# Reading a nanobody interface on a PIN-family protein

## The starting design and how it sits

The target is a putative toxin component of a toxin-antitoxin system, a PIN-family protein from the DPANN group; PIN domains are typically nucleases. The binder is a nanobody. Everything here, from structures to binding effects, comes from computation: none of these proteins has been made or tested. Residues are numbered sequentially along each chain as shown, not by an antibody scheme.

Target sequence: MTKIKAVLDTNIILSSIFWRGKEHEVVKKGLEGDYVLVTSKDIVDEVVRTLRDKFRFPEDKIEELLALLKNFCEIITIKTRLKIVTEDPTDDKIIETAVDGNADFIVTGDKHLLKLKEHKGIKIMSSGEFLELIGR

Starting design: QVQLAESGGGLVQPGGSLRLSCSASGGIKGIIQIGWYRQAPGKQRELVASILRWEIRVTNYADSVKGRFTISRDNVEKRVYLEMNNLKPEDTAVYYCNAATIDGDYWGQGTQVTVSS

This is the structural model for those sequences.
């Protein structure tokens, strides 16, 4: 049977690196194949820039993260540009990735996105809600 | 709301040592990195040393202080220290503590370090 597909907010990925909480568990389960973790070059580039420029993360650790994402995630190139949330363009890339990647879910802690509840049949939920959904 | 307080600055002769301390209070759970920056009169603020707070013990140093300065942390007392040895006149500056989170940075008020004979 086809596994469900989910896109993770950039801050879910970043939080998973620094804390052993729900965000870490969501990312871990995606890398382990419990669901299809869909992401995009735009999201990955933002994660890398934040780690490199803001937190001065070692380059070898960044390369390890990139290898994990490349080997265990579906990485797409965004073709559709949307203007759904004009106050925060970073929210647009999350939704665009989900649309172009045919995702079933968006996982985010952003209350702005959570209030939408869904977009074009794509359901938007928190890390805790998503973990309950996938039954683990 | 993170509040940072620096201490340990002062006047010291060349070749001397000082230990700066930075304490954090308030919403400190979100702090990922603590660093020391310095600003000499007429110059831009520059990174001196930084340390990731969590399990990844990554430190960074400016080239000008490598081998002389050491950054360390005490997670129990929620403090970060900068040990400054073999101080030189060019180390004279206001030293600032910085706490970085995913969403932004917090800064202390600064402590003066003066290296003069």
């Amino acid at each position: 049977m086809t596994k469900i597909k989910a896109v993770l907010d950039t801050n879910i990925i970043l939080s998973s690196i620094f804390w052993r909480g729900k965000e870490h568990e969501v990312v871990k389960k995606g890398l382990e194949g419990d669901y299809v973790l869909v992401t995009s070059k735009d999201i990955v580039d933002e994660v890398v820039r934040t780690l490199r420029d803001k937190f001065r993360f070692p380059e070898d650790k960044i390369e390890e993260l990139l290898a994990l994402l490349k080997n265990f995630c579906e990485i797409i190139t965004i073709k559709t540009r949307l203007k759904i949330v004009t106050e925060d363009p970073t929210d647009d890339k999350i939704i665009e990735t989900a649309v172009d990647g045919n995702a079933d879910f968006i996982v985010t802690g952003d209350k702005h996105l959570l209030k939408l509840k869904e977009h074009k049949g794509i359901k938007i939920m928190s890390s805790g809600e998503f973990l309950e959904l996938i039954g683990r | 709301q993170v509040q940072l307080a620096e201490s340990g600055g002062g006047l010291v002769q060349p070749g001397g040592s000082l230990r700066l301390s930075c304490s954090a209070s308030g919403g400190i759970k979100g702090i990922i990195q603590i660093g020391w920056y310095r600003q000499a009169p007429g110059k831009q603020r520059e990174l001196v040393a930084s340390i990731l707070r969590w399990e990844i013990r990554v430190t960074n140093y400016a080239d000008s202080v490598k081998g002389r300065f050491t950054i360390s942390r005490d997670n129990v007392e929620k403090r970060v220290y900068l040990e400054m040895n073999n101080l030189k006149p060019e180390d004279t500056a206001v030293y600032y503590c910085n706490a970085a989170t995913i969403d932004g940075d917090y800064w202390g008020q600064g402590t003066q370090v003066t290296v003069s004979s």

The starting design sits on a patch built from two target helices and the loops beside them. In CDR1, the binder's I32 rests on the target's F18, W19 and F55, and Q33 also touches F55. In CDR2, L52 meets F57, W54 covers F18 and W19, E55 forms a salt bridge with R20, and V58 meets P58. In CDR3, I102 reaches N11, L14, S15 and W19, while the backbones of T101 and I102 hydrogen-bond to K54. Framework residues L47 and N60 lie against R56. The patch is therefore largely greasy and aromatic, with charged residues around it.

## CDR1 and CDR2 over the F18–W19 patch

Problem: What happens if the starting design takes I32T, L52Y and E55W together? I32 covers F18, W19 and F55, L52 touches F57, and E55 pairs with R20.

Solution: Predicted affinity falls. The model finds no dependable placement for this mutant, so there are no new contacts to read. One possible reason is that T32 gives up greasy surface where the target is aromatic, but the three mutations cannot be separated. The starting design remains the best design so far.

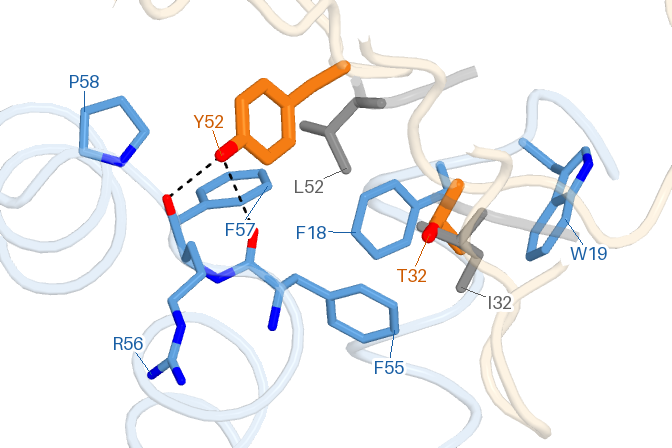
Close-up of I32T and L52Y near the target's F18, W19, F55, R56, F57 and P58, with the old side chains gray, the new ones orange and the target's residues blue. Each close-up shows one of several predicted models, with close polar atoms joined by dashes; the text follows the consensus of the predictions, so the two can differ.

Problem: Can I32 shrink and E55 reverse its charge? This mutant carries I32A and E55R, again replacing the residue over F18, W19 and F55 and the partner of R20.

Solution: Predicted affinity rises sharply, and both mutations are carried forward. A32 still touches F18, W19 and F55. R55 lies against R20, a like charge, so the salt bridge is gone and charge does not explain the gain. Elsewhere L52 adds F55, D103 hydrogen-bonds to N11, and W54 leaves F18 and W19. The contacts do not show which mutation matters more.

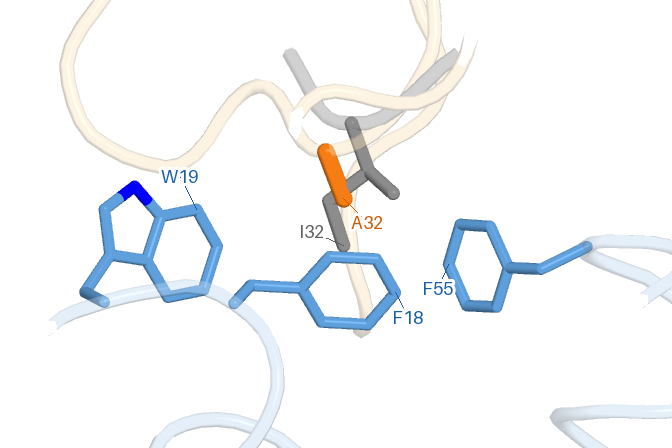
Close-up of I32A near the target's F18, W19 and F55.

Problem: What do G30R, W54G and V58F do to the best design so far? G30 only grazes W19, W54 now lies against F57 and K61, and V58 meets P58.

Solution: This mutant is more likely to bind, by the model, and its three mutations are kept. R30 forms a salt bridge with E23, hydrogen-bonds to S15 and covers W19. G54 makes only slight contact with F18 and W19, and F58 stays on P58. R55 now hydrogen-bonds to the backbone of S16 and I17, and Q33 to that of K54, while D103 loses N11. The likely reason is the opposite charge that R30 offers E23, though the mutations arrive together.

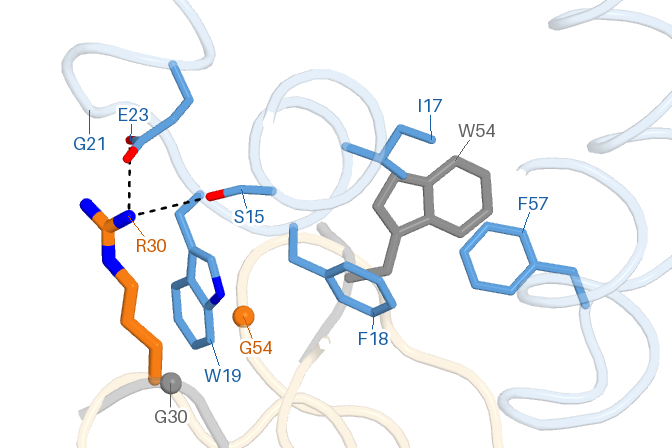
Close-up of G30R and W54G near the target's S15, I17, F18, W19, G21, E23 and F57.

## The middle of CDR2 and its neighbouring loops

Problem: Can aromatic rings replace R55 and A100? In the best design so far, R55 touches F18, W19 and R20, hydrogen-bonds to the backbone of S16 and I17, and pairs backbone to backbone with F18. A100 lies lightly near K54 and F55. The mutations are R55Y and A100F.

Solution: A large predicted loss. Y55 keeps only R20, while F100 gains fuller contact with K54 and F55. Two links to K54 also vanish, Q33's hydrogen bond and D105's salt bridge. The loss probably reflects the many contacts R55 gives up, more than F100 returns.

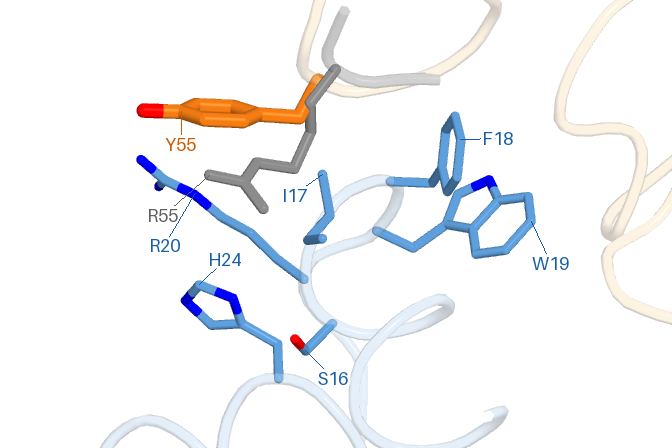
Close-up of R55Y near the target's S16, I17, F18, W19, R20 and H24.

Problem: Does the design need R30, or can R30A be paired with A32T and S50Y? R30 holds E23, S15 and W19; A32 touches F18 and F55; S50 is only near R56.

Solution: The combination is predicted to be strongly damaging. A30 has no steady contact with the target. T32 covers F18, W19 and F55, and Y50 lies on R56 and hydrogen-bonds to its backbone. Q33 switches its hydrogen bond from K54 to F55, and D105 loses K54. Losing the positive charge opposite E23 is a plausible cause, although T32 and Y50 may contribute.

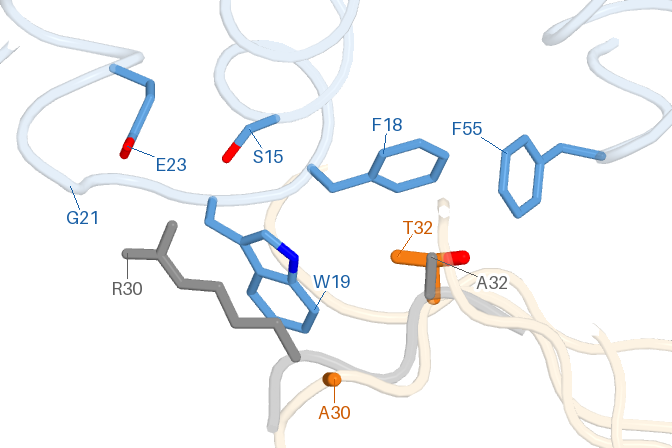
Close-up of R30A and A32T near the target's S15, F18, W19, G21, E23 and F55.

Problem: Would bulkier or reshaped side chains fill the patch better? This mutant combines A32L, L52I and R53Y. A32 touches F18 and F55, L52 touches F55 and F57, and R53 merely skims F18 and W19.

Solution: It is far less likely to bind, by the model. No reliable placement emerges, so contacts cannot explain the result. L32 may be too large for a spot that alanine fills, but that is only an inference from size.

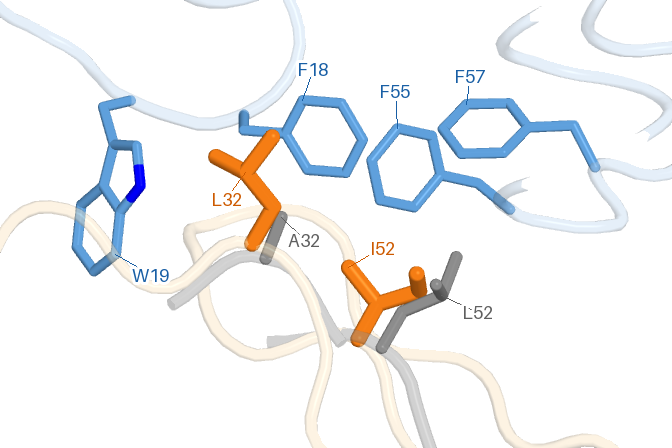
Close-up of A32L and L52I near the target's F18, W19, F55 and F57.

Problem: How does the best design so far respond to A32D, R55K, I102Q and D103E? A32 lies on F18 and F55. R55 has its contacts with S16, I17, F18, W19 and R20. I102 covers N11, L14, F18 and F55 and bonds to K54 through its backbone, while D103 is loosely near N11 and K54.

Solution: Predicted affinity falls steeply, again without a trustworthy placement. D32 and Q102 both put polar groups where greasy ones sat, which probably suits this surface poorly. The share of each mutation stays unknown.

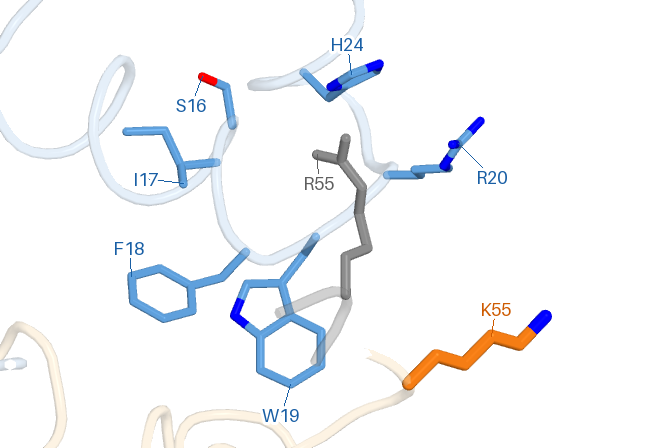
Close-up of R55K, with the variant laid onto the earlier design's pose, near the target's S16, I17, F18, W19, R20 and H24.

Problem: What if L52Y returns, this time with A100W? L52 touches F55 and F57; A100 has slight contact with K54 and F55.

Solution: Another large predicted loss, and once more the model cannot settle the binder on the target. Both new side chains are much bulkier, so crowding is a reasonable guess, but no contacts confirm it.

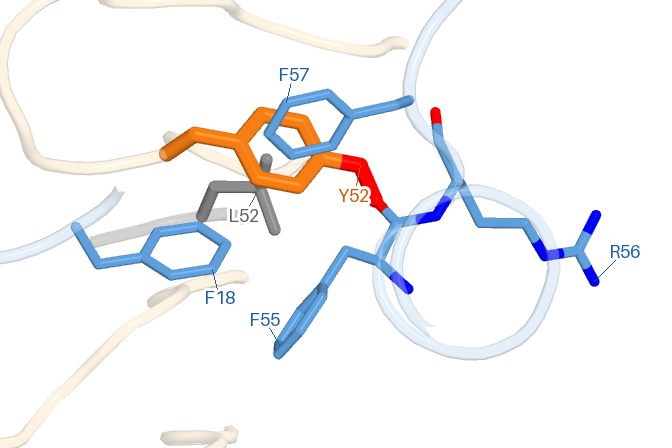
Close-up of L52Y near the target's F18, F55, R56 and F57.

## The turn of CDR2 and its edge

Problem: Can tyrosines at the turn and edge of CDR2 add contact? The mutations are G54Y and F58Y; G54 only brushes F18 and W19, and F58 meets P58.

Solution: Predicted affinity falls, even though contacts are added. Y54 reaches I17, F57 and K61, and Y58 touches P58 and K61. L52 gains F18, R53 bonds to the backbone of F18, and D103 to N11. Against this, R55 loses its hydrogen bonds to S16 and I17, and Q33 loses K54. Perhaps the new bulk costs more in displaced polar contacts than it brings.

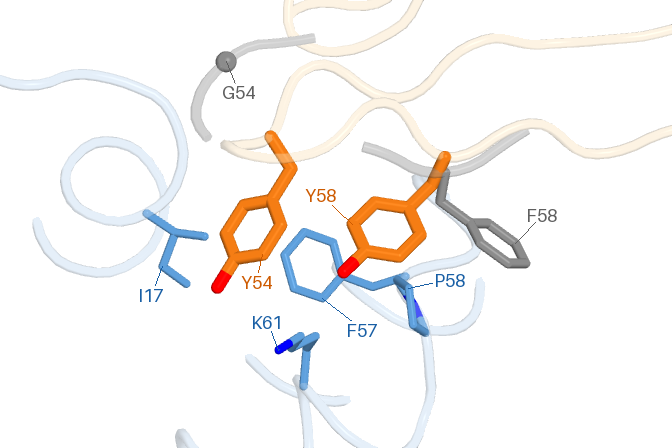
Close-up of G54Y and F58Y, with the old binder laid onto the new pose, near the target's I17, F57, P58 and K61.

Problem: Can a greasy residue move from position 52 to position 54? This mutant has L52D and G54L, replacing the leucine on F55 and F57 and the glycine near F18 and W19.

Solution: The pair is predicted to be highly damaging. D52 finds no steady partner, while L54 lies on F18 and F57. R55 again loses S16 and I17, and Q33 trades K54 for F55. An acid facing aromatic residues is the likeliest weakness, though L54 is not cleared.

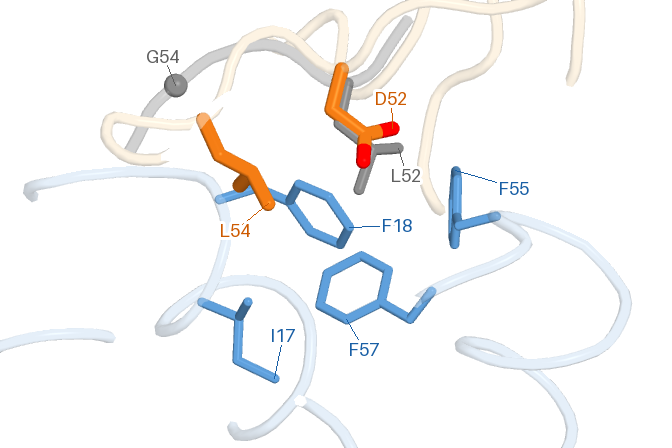
Close-up of L52D and G54L, with the old binder laid onto the new pose, near the target's I17, F18, F55 and F57.

Problem: How much depends on the side chains at 30 and 55? R30K, S50G, R55G and I56F are made together. R30 holds E23, S15 and W19; R55 serves S16, I17, F18, W19 and R20; S50 is near R56; and I56 touches F57.

Solution: Predicted affinity drops heavily. K30 only skims W19, and neither G50 nor G55 has a steady contact. F56 does gain I17 and K61 while keeping F57, but I102 loses F18 and F55, and Q33 loses K54. Removing the whole side chain of R55 probably hurts, alongside the lost bridge to E23.

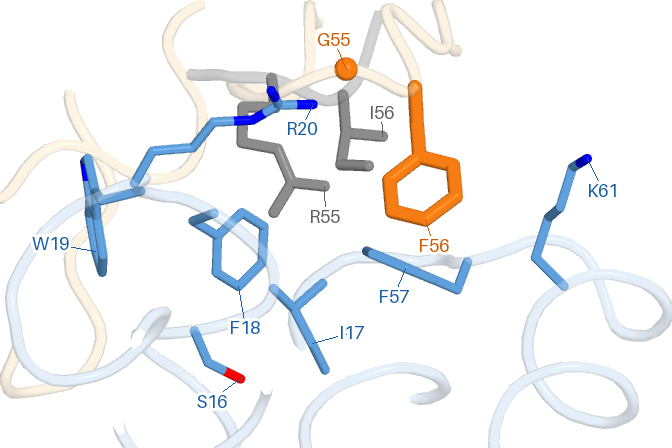
Close-up of R55G and I56F near the target's S16, I17, F18, W19, R20, F57 and K61.

Problem: Must position 55 be charged? R55M removes the charge from the residue that touches F18, W19 and R20 and bonds to S16 and I17. A100L comes with it, replacing the alanine near K54 and F55.

Solution: The mutant is predicted to be tolerated, with affinity about level, so the best design so far stays unchanged. M55 still covers F18, W19 and R20, adds H24 and keeps the backbone pairing with F18. L100 fills in against K54 and F55, while Q33 and D105 lose K54. Greasy contact can seemingly stand in for the arginine's polar bonds here, unless L100 is compensating.

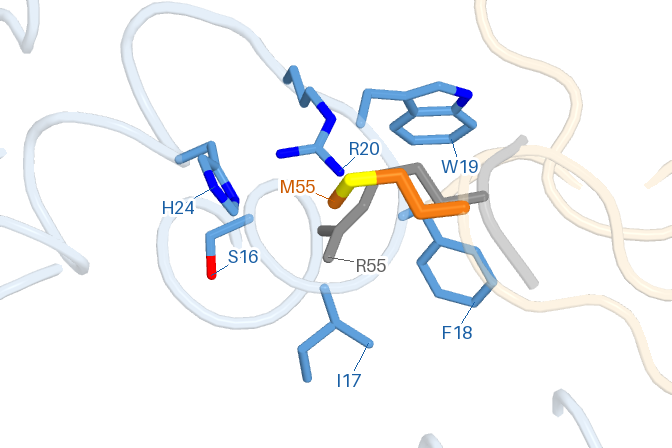
Close-up of R55M near the target's S16, I17, F18, W19, R20 and H24.

Problem: Is lysine a fair substitute for R55 when S50Y, L52R and G104S come too? R55 has its usual contacts, L52 touches F55 and F57, S50 is near R56, and G104 is near K54.

Solution: A predicted loss. K55 has no steady contact. R52 reaches F18 and F57 and bonds to the backbone of F55 and R56, Y50 lies on R56, and the backbone of S104 bonds to K54. R53 also gains F18 and W19, but I56 leaves F57 and Q33 leaves K54. The new contacts do not seem to repay the loss of R55's, though four mutations blur the cause.

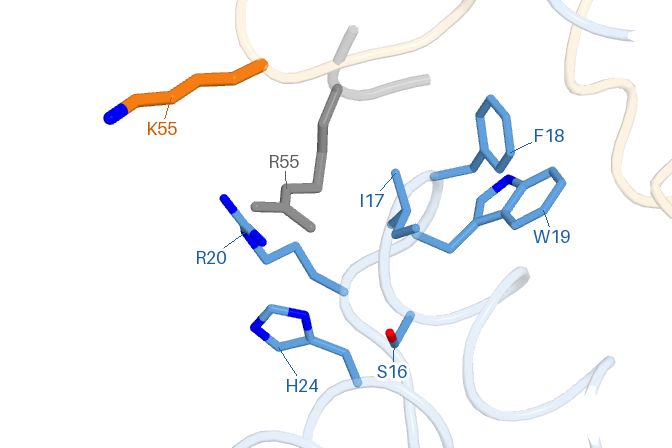
Close-up of R55K near the target's S16, I17, F18, W19, R20 and H24.

Problem: Do slight changes of greasy shape matter? A32V enlarges the residue on F18 and F55, and I56L reshapes the one on F57.

Solution: This mutant is much less likely to bind, by the model. V32 adds W19, L56 adds F18, F58 adds F57 and D103 bonds to N11. Yet R30 loses its salt bridge with E23, R55 loses S16 and Q33 loses K54. The extra bulk may disturb those polar contacts, but the pair does not show which mutation is responsible.

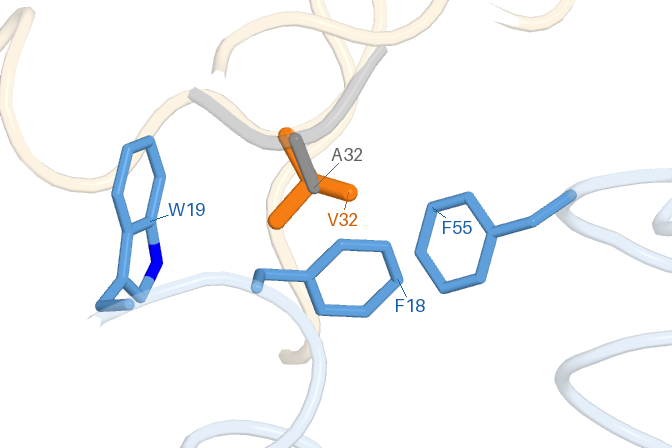
Close-up of A32V near the target's F18, W19 and F55.

## CDR2 and CDR3 together

Problem: What if four positions are given new aliphatic side chains at once? The mutations are L52I, R53L, I56L and I102L. L52 touches F55 and F57, R53 skims F18 and W19, I56 meets F57, and I102 covers N11, L14, F18 and F55 with a backbone bond to K54.

Solution: The set is predicted to be advantageous, and all four mutations are carried forward. I52 adds F18, L56 adds I17, and L102 covers L14, S15, F18, W19 and F55, though it gives up N11 and its bond to K54. L53 stays marginal. F58 gains F57, N60 bonds to the backbone of R56, and Q33 loses K54. Broader greasy contact is the likely reason, with no single mutation earning the credit.

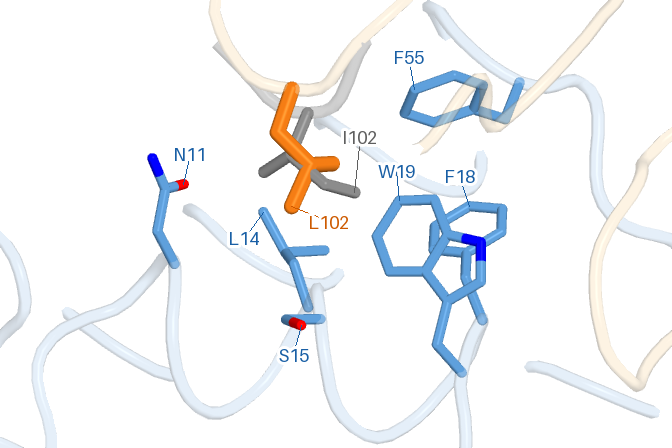
Close-up of I102L near the target's N11, L14, S15, F18, W19 and F55.

Problem: Can the new best design so far accept R30K, I52N, R55K and L102F? R30 and R55 have their familiar contacts, I52 touches F18, F55 and F57, and L102 covers L14, S15, F18, W19 and F55.

Solution: Predicted affinity falls. K30 keeps W19 but not E23 or S15. N52 bonds to the backbone of F55 but loses F18 and F57. K55 still reaches S16, I17, F18 and H24, while F102 gains N11 and loses W19. Swapping greasy I52 for a polar residue and losing the bridge to E23 both plausibly contribute.

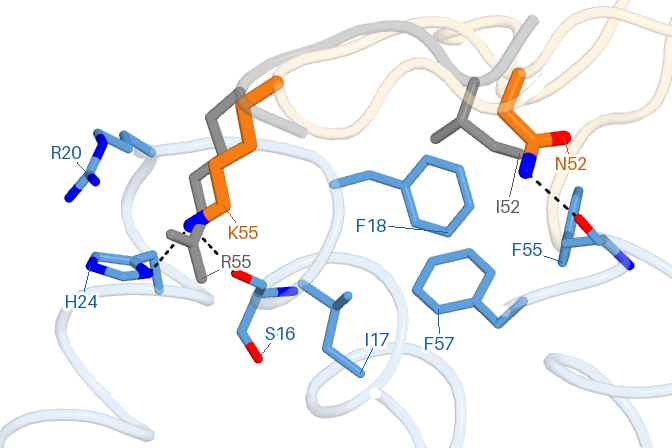
Close-up of I52N and R55K near the target's S16, I17, F18, R20, H24, F55 and F57.

Problem: Can changes in CDR3 offset smaller side chains elsewhere? R30K and R55G come with T101V and D103Y. T101 bonds to K54 through its backbone, and D103 is only near N11.

Solution: The model predicts a loss. K30 keeps only W19, and G55 only its backbone pairing with F18. V101 preserves the bond to K54, the backbones of L102 and G104 add more, and Y103 lies on N11. L56 loses I17, and D105 loses its salt bridge with K54. Added CDR3 contacts apparently do not replace what leaves positions 30 and 55.

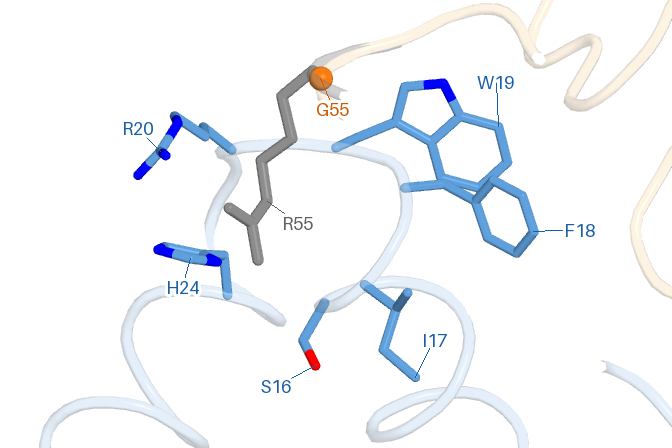
Close-up of R55G near the target's S16, I17, F18, W19, R20 and H24.

Problem: What do I31L, A32P, I52E and L102Y do together? I31 grazes W19, A32 touches F18, W19 and F55, I52 covers F18, F55 and F57, and L102 spans L14 to F55.

Solution: Predicted affinity falls far. L31 and P32 keep their predecessors' contacts, and Y102 even adds N11, but E52 retains only F18. R30 loses S15, while R55 loses S16 and W19. An acid at greasy position 52 is the clearest suspect, though not an isolated one.

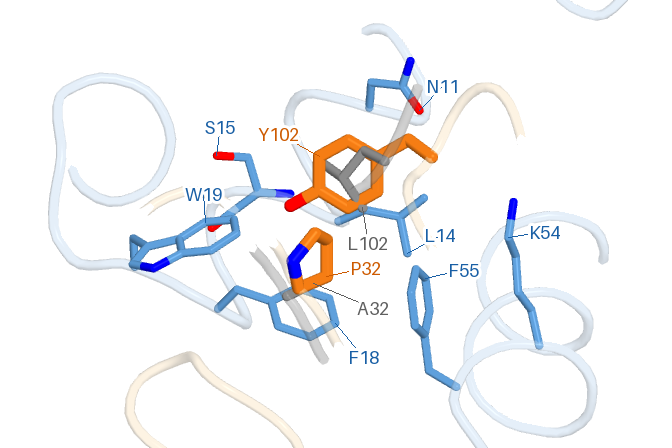
Close-up of A32P and L102Y near the target's N11, L14, S15, F18, W19, K54 and F55.

## The whole complex

The best design overall is the one that gains I52, L53, L56 and L102 on top of A32, R55, R30, G54 and F58. Its predicted affinity is far above the starting design's, while confidence in its modelled interface is only moderate.

Final design: QVQLAESGGGLVQPGGSLRLSCSASGGIKRIAQIGWYRQAPGKQRELVASIILGRLRFTNYADSVKGRFTISRDNVEKRVYLEMNNLKPEDTAVYYCNAATLDGDYWGQGTQVTVSS

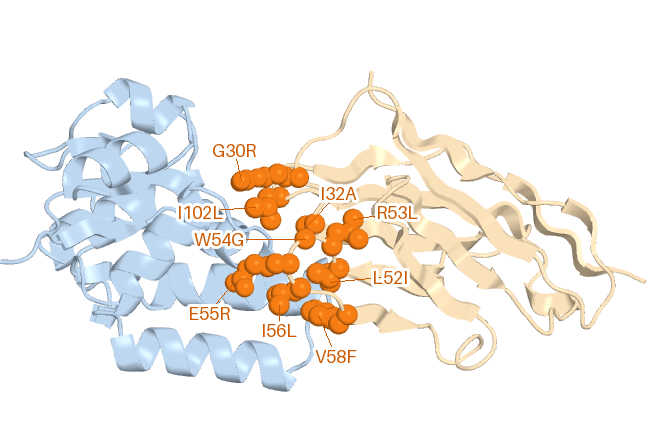
The whole final complex, with the target pale blue, the binder pale orange and the side chains that differ from the start shown as orange spheres.

## What this target wants from a binder

The predictions favor a greasy core ringed by a few well-placed polar contacts. At position 52, leucine or isoleucine suits the target's F55 and F57; every mutant with a polar, charged or tyrosine side chain there does worse. At 102, isoleucine or leucine serves the surface from L14 to F55, while glutamine, phenylalanine and tyrosine appear only in losing combinations.

Position 32 seems to want a small alanine beside F18 and F55, since the mutants that replace it all lose, always in company. At position 30, arginine is favored for its salt bridge with E23; alanine and lysine both lose that bridge. Position 55 favors a long side chain that covers F18, W19 and R20. Arginine does this, methionine comes out level, and tyrosine, lysine and glycine do worse in their combinations.

Around this core, bulk deserves caution: large aromatics at 100, and tyrosine or leucine at 54, bring predicted losses. Extra contacts alone are a poor guide, because several mutants gain them and still fall behind. Nearly every mutation was tried in company, so these are leanings of a model, awaiting experiment.